Side-chain changes in a minibinder against a CoA-binding domain-containing protein

The starting design was a 91-residue minibinder that sat with its second and third helices against the target, a CoA-binding domain-containing protein. All structures and outcomes described here were computed, and none has been tested in the laboratory.

Target sequence: MSKKTLVIGASLKPNRYSNIAINRLVNYQHDVVAFGLRSGTVSGVSIDTELKPYTNIETVTLYLNPQRQVDYYEYIISLNPKRVIFNPGTENPEFYKLLDAANIKSEVACTLVLLSTNQY

Starting binder sequence: GKPPAEMTDADMLAVIKEIEVLLKKYFKELFAAKSEKEADAVYNKYQPKLLELEDIVLKYSKNPDLIARAMKLYIKQQYDHTQVYDYFESQ

Predicted structure:
């Protein structure tokens, strides 16, 4: 079952976890959209450099440190996902509170582990 | 070698111990890296084997304690790796 996923903090560099995550999400047959600072393609997914009003986003997975997340709070909430995953190094209790107020689940987890353990 | 689906708990524990040894070496070298280029070289040296071994335990172990142990190592690995690269990108 595909879970349409927005990867925020997408990178073209193969040694970044957001790059690995896009590859694995596609390999696990999820619909993936990606936002990052540099345009390009990872596993057939184009990296958007502008914030789009994506529809039907089930999951937002964050590869941004907490400082960089601040600019995206309102945007992410406006997408109304079922959950936001905070990967290792992105944990942000301030954002958990905002998401809770919007009835969006905060999940402190590693996307790659969830995929490998069939818990995504 | 045995197929991962046939590995015993003792086999999986041996894989976890190898992961622990490699992670110690990886992070010692990664934290000593003075540039993104040096960090990339360290990543390329260790990461293919680490990912292979971690996938064996995470995908095939039937022991919840061994799975949890491997998950913890994987999460710490990603956390520390991300902190190093966030530092270089913020400079």
């Amino acid at each position: 079952m595909s879970k349409k996923t927005l990867v925020i903090g997408a990178s073209l560099k193969p040694n970044r976890y957001s790059n690995i995550a896009i590859n694995r999400l596609v390999n696990y047959q999820h619909d993936v959209v990606a936002f990052g600072l540099r345009s390009g393609t990872v596993s057939g997914v184009s990296i958007d450099t502008e914030l789009k009003p994506y529809t039907n986003i089930e999951t937002v997975t964050l590869y941004l440190n907490p400082q960089r997340q601040v600019d995206y709070y309102e945007y992410i909430i406006s997408l109304n996902p079922k959950r936001v995953i905070f990967n290792p190094g992105t944990e942000n209790p301030e954002f958990y509170k905002l998401l809770d107020a919007a009835n969006i689940k905060s999940e402190v987890a590693c996307t790659l582990v969830l995929l490998s353990t069939n818990q995504y | 070698g045995k197929p991962p689906a046939e590995m015993t708990d003792a086999d999986m524990l041996a894989v976890i111990k190898e992961i622990e040894v490699l992670l110690k070496k990886y992070f010692k070298e990664l934290f000593a890296a003075k540039s993104e280029k040096e960090a990339d070289a360290v990543y390329n040296k260790y990461q293919p084997k680490l990912l292979e071994l971690e996938d064996i335990v995470l995908k095939y172990s039937k022991n919840p304690d061994l799975i949890a142990r491997a998950m913890k190592l994987y999460i710490k690995q990603q956390y520390d790796h991300t902190q190093v690269y966030d530092y270089f990108e913020s400079q």

On binder helix 2, Glu36, Asp40 and Tyr43 met the target loop bearing Lys13, Asn15 and Arg16, while Asp55 and Leu58 reached two target helices. Binder helix 3 ran from the target's hydrophobic patch at Cys110, Leu112 and Val113, past its Pro88 and Tyr17, to its Arg16. Each new design was made from the best one so far, called the parent, and compared with it.

D86L, on helix 3, ranked about level with the parent. The binder's Asp86 had only grazed target Asn65, and leucine made no lasting contact, so the added hydrophobic surface apparently had nothing to cover.

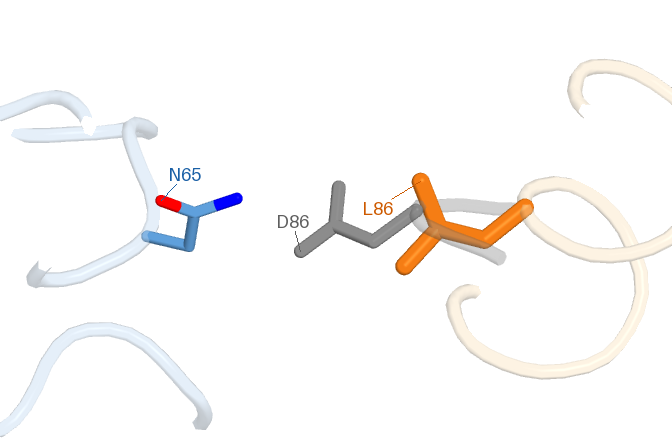
D86L beside target Asn65, with the old side chain in gray, the new one in orange and the target in blue. Only one of the repeated predictions is pictured each time, with dashes for its possible hydrogen bonds; only those that persist from model to model count as bonds in the text.

With Q78F, predicted affinity fell. The binder's Gln78 had lain against target Tyr17 and Pro88, in the middle of the interface, and the changed binder could not be placed reliably. A phenyl ring can pack well with tyrosine and proline, but it may have been too bulky and rigid here.

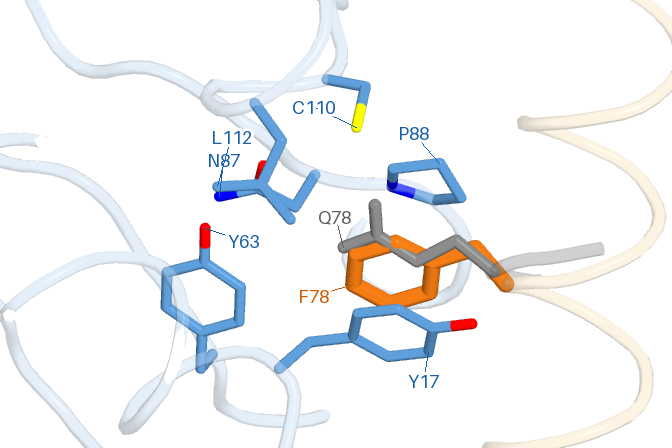
Q78F among target Tyr17, Tyr63, Asn87, Pro88, Cys110 and Leu112.

Q78R scored far below the parent, and its position on the target was also uncertain. Arginine would bring extra length and a charge that is costly to bury between target Tyr17 and Pro88. Both replacements were larger than glutamine, which suggests limited room.

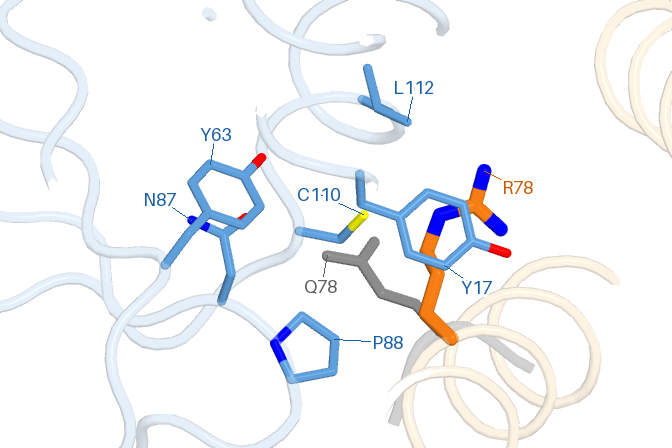
Q78R with target Tyr17, Pro88 and neighboring residues.

Y79F left predicted affinity essentially unchanged. Phenylalanine on helix 3 rested on target Pro88 and Gly89 just as tyrosine had, implying that the hydroxyl added little.

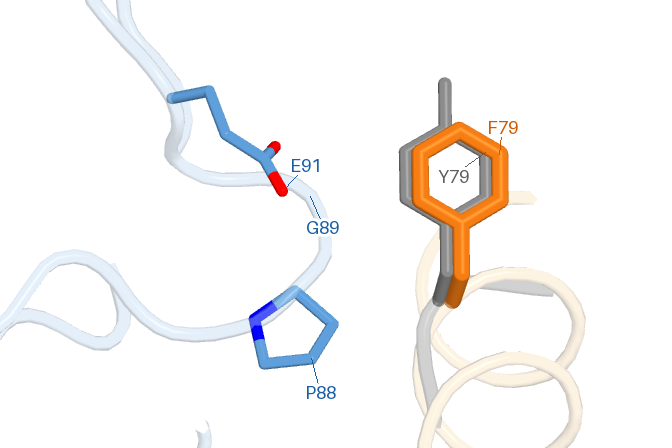
Y79F beside target Pro88, Gly89 and Glu91.

The T82W design ranked worse than the parent. Thr82, on binder helix 3, had lightly brushed target Tyr17 and Pro88, and with tryptophan no dependable binding arrangement emerged. Light contact need not mean spare room, and the large indole probably did not fit.

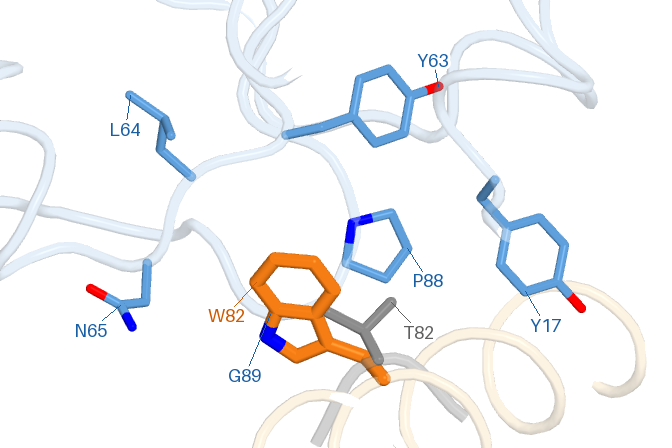
T82W with target Tyr17, Tyr63, Leu64, Asn65, Pro88 and Gly89.

D55N, on helix 2, scored about the same as the parent. The binder's Asp55 had formed a salt bridge with target Arg24, whereas neutral asparagine only skimmed target Ser116, and binder Leu58 lost its contact with that serine. The salt bridge seemed dispensable, as is common where water competes for the charges.

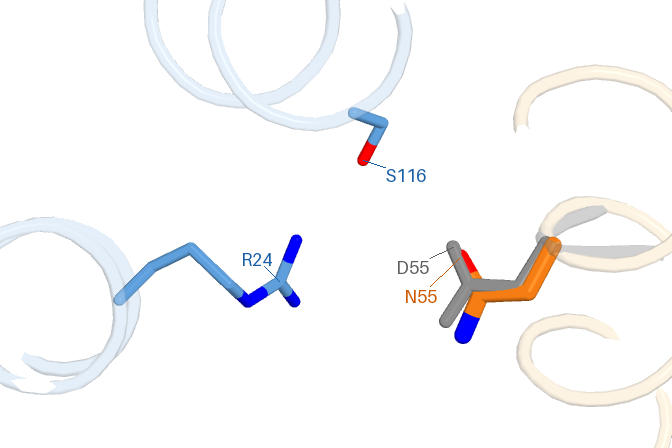
D55N near target Arg24 and Ser116.

H81L was predicted to bind far worse. His81, on binder helix 3, had hydrogen-bonded to the backbone of target Asn15 and lain against target Tyr17. Leucine offers neither a polar group nor a flat ring, a plausible reason for the drop, though the new complex was too uncertain to inspect.

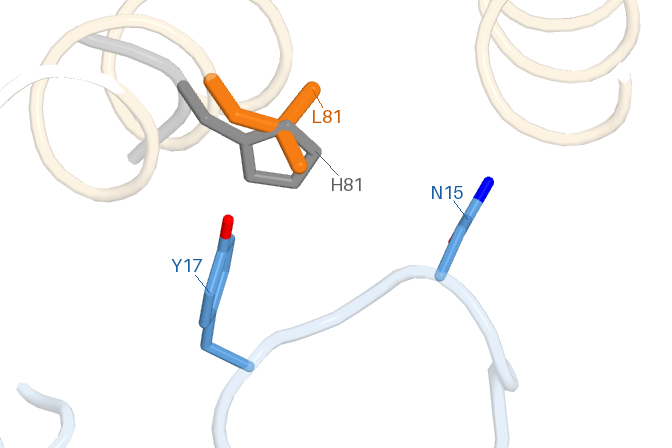
H81L beside target Asn15 and Tyr17.

H81N ranked worse than the parent and likewise gave no trustworthy placement. Asparagine can form hydrogen bonds, which may explain why it cost less than leucine, but neither could reproduce histidine's aromatic ring against target Tyr17.

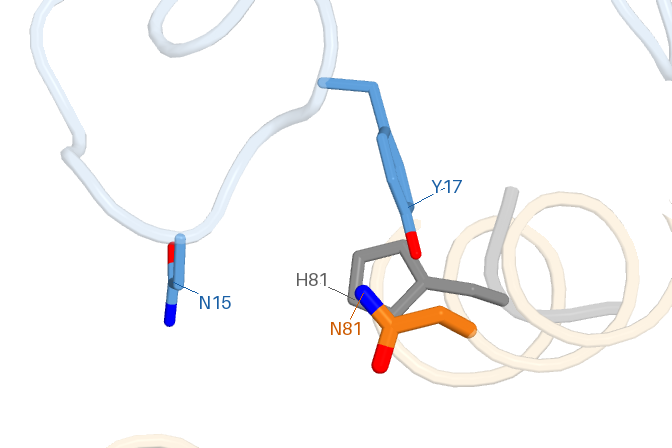
H81N beside target Asn15 and Tyr17.

Y79V scored below the parent. The binder's Tyr79 had covered target Pro88 and Gly89, and with valine the binding mode was unclear. Since phenylalanine had been tolerated, this loop probably favors a broad ring that a short, branched side chain cannot replace.

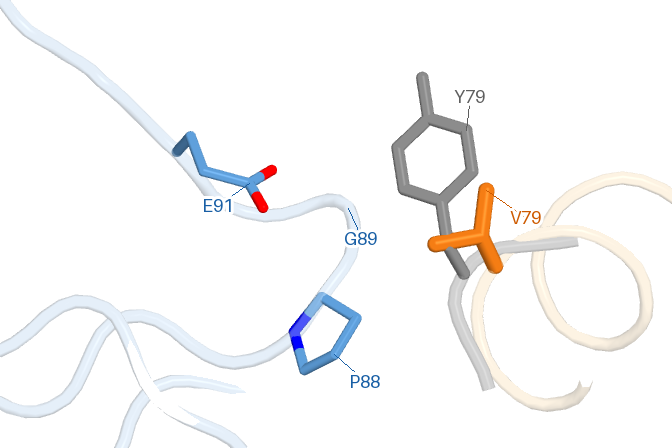
Y79V beside target Pro88, Gly89 and Glu91.

F27L, on helix 1, scored far above the parent. Neither side chain kept any contact with the target, but binder Gln47 gained a hydrogen bond to target Tyr17. Leucine may have let the binder's helices settle differently, although the contacts alone do not explain so large a gain. This design became the parent.

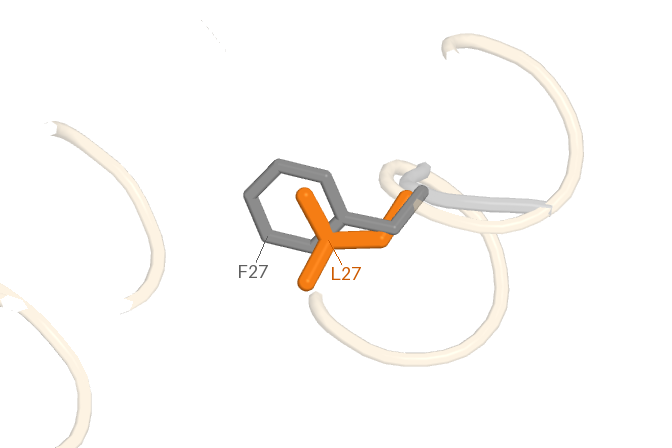
F27L, with no target residue close enough to be drawn.

With M71A, on helix 3, predicted affinity rose. Methionine had pressed against target Val113, which alanine scarcely reached. Binder Tyr74 gained contact with target Tyr17, while hydrogen bonds from binder Gln47 to target Tyr17 and from binder Asp55 to target Ser116 disappeared. Relief of crowding may have outweighed those losses. The change was kept alongside F27L.

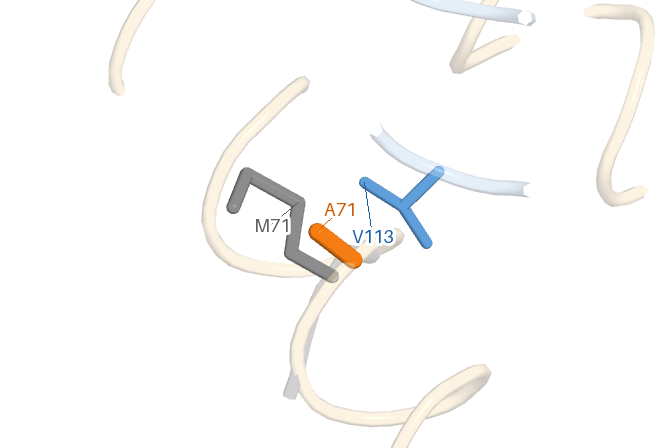
M71A next to target Val113.

Y74T ranked better than that new parent. The binder's Tyr74 had spanned target Tyr17, Cys110, Leu112 and Val113, whereas threonine touched only Val113. However, both hydrogen bonds lost with M71A returned, and binder Leu58 reached target Val113. A smaller residue on helix 3 perhaps allowed helix 2 to sit closer. This change was also carried forward.

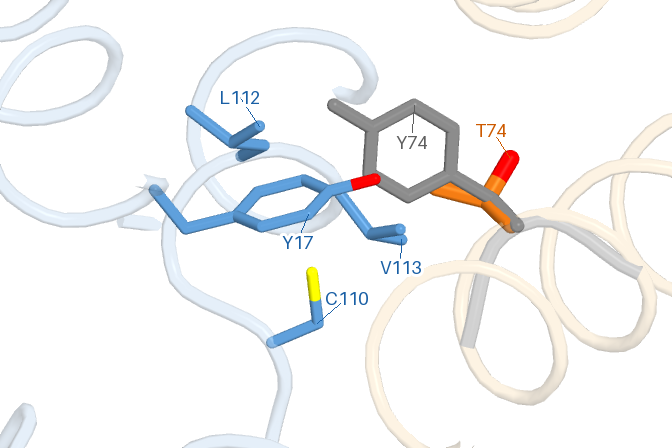
Y74T with target Tyr17, Cys110, Leu112 and Val113.

F88L made no appreciable difference to the ranking. Neither residue at this position near the end of helix 3 steadily engaged the target. A salt bridge from binder Glu89 to target Arg68 vanished at no evident cost.

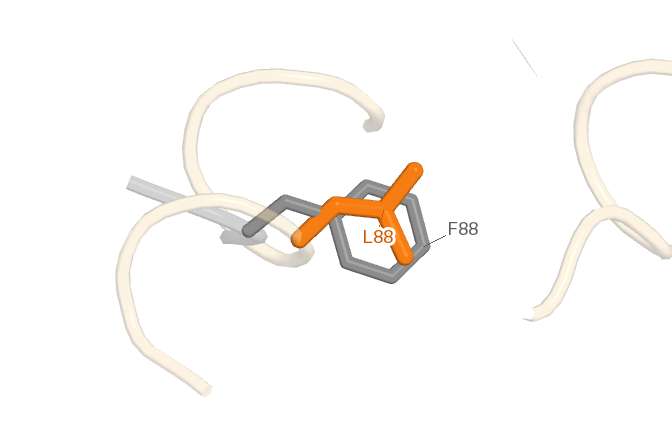
F88L, with no target residue near enough to show.

T82I was predicted to bind worse than the parent. The binder's threonine had grazed target Pro88 and Gly89, and isoleucine just reached target Tyr17 and Pro88. Binder Glu89 again lost target Arg68, but that had been harmless with F88L, so the contacts offer no clear cause. Together with T82W, the result suggests a preference for a small, polar residue.

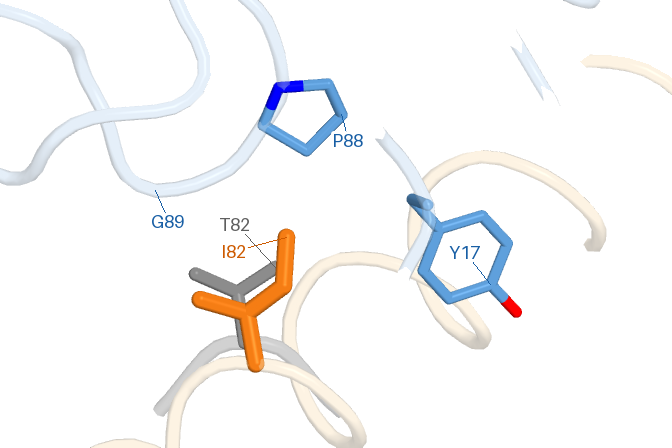
T82I near target Tyr17, Pro88 and Gly89.

Y43T, on helix 2, scored above the parent. Threonine lay against target Asn15 as tyrosine had, but the surrounding hydrogen bonds were rearranged. Binder Asn44 now bonded to Asn15, and binder Gln47 gave up its bond to target Tyr17 to rest against Asn15 and bond to its backbone. The binder's His81 and Tyr85 lost their bonds to that asparagine. Removing the ring plausibly gave helix 2 better access to the target loop, and this design became the parent.

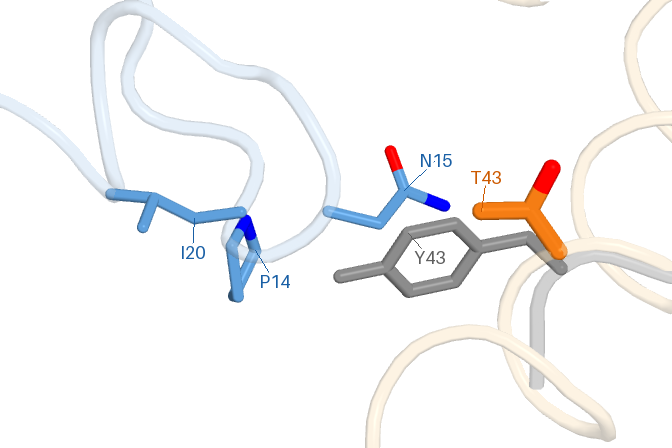
Y43T with target Pro14, Asn15 and Ile20.

E54I, on helix 2, scored on a par with the parent and was not kept. Neither glutamate nor isoleucine held a contact with the target. Binder Gln47 regained its bond to target Tyr17, while binder Thr74 lost contact with target Val113, shifts that were perhaps minor or offsetting.

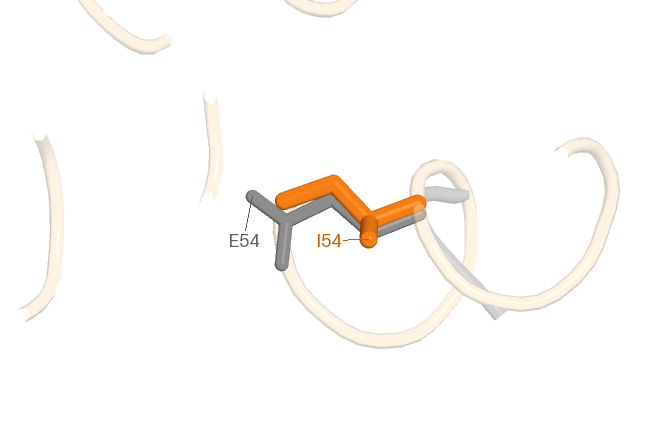
E54I, with no target residue close enough to appear.

The best design overall combined F27L, Y43T, M71A and Y74T. It ranked far better than the start, and its interface was predicted with confidence.

Final binder sequence: GKPPAEMTDADMLAVIKEIEVLLKKYLKELFAAKSEKEADAVTNKYQPKLLELEDIVLKYSKNPDLIARAAKLTIKQQYDHTQVYDYFESQ

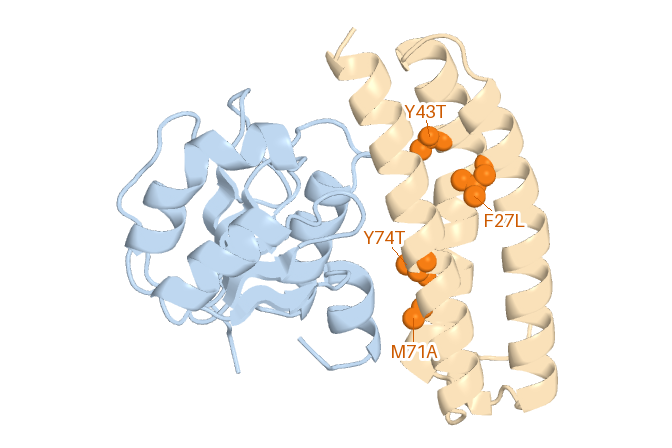
The final complex, with the target in pale blue, the binder in pale orange and the side chains that differ from the start as orange spheres.

The predictions favor a binder centered on the target's Tyr17 and Pro88. On the binder, that means glutamine at 78, histidine at 81, an aromatic ring at 79 and a small residue such as threonine at 82. Binder Ile75 and Gln77 supported this center, and its acidic Glu36, Asp40 and Glu89 paired with target Arg16, though none of these five was varied.

Around the center, smaller binder side chains are favored: alanine at 71 and threonine at 74 facing target Val113, and threonine at 43, with polar neighbors, facing target Asn15. Away from the interface, leucine is preferred to phenylalanine at 27. The changes to avoid, because they lowered predicted affinity, are added bulk or positive charge at binder position 78, larger hydrophobic residues at 82, and loss of the ring at 79 or 81.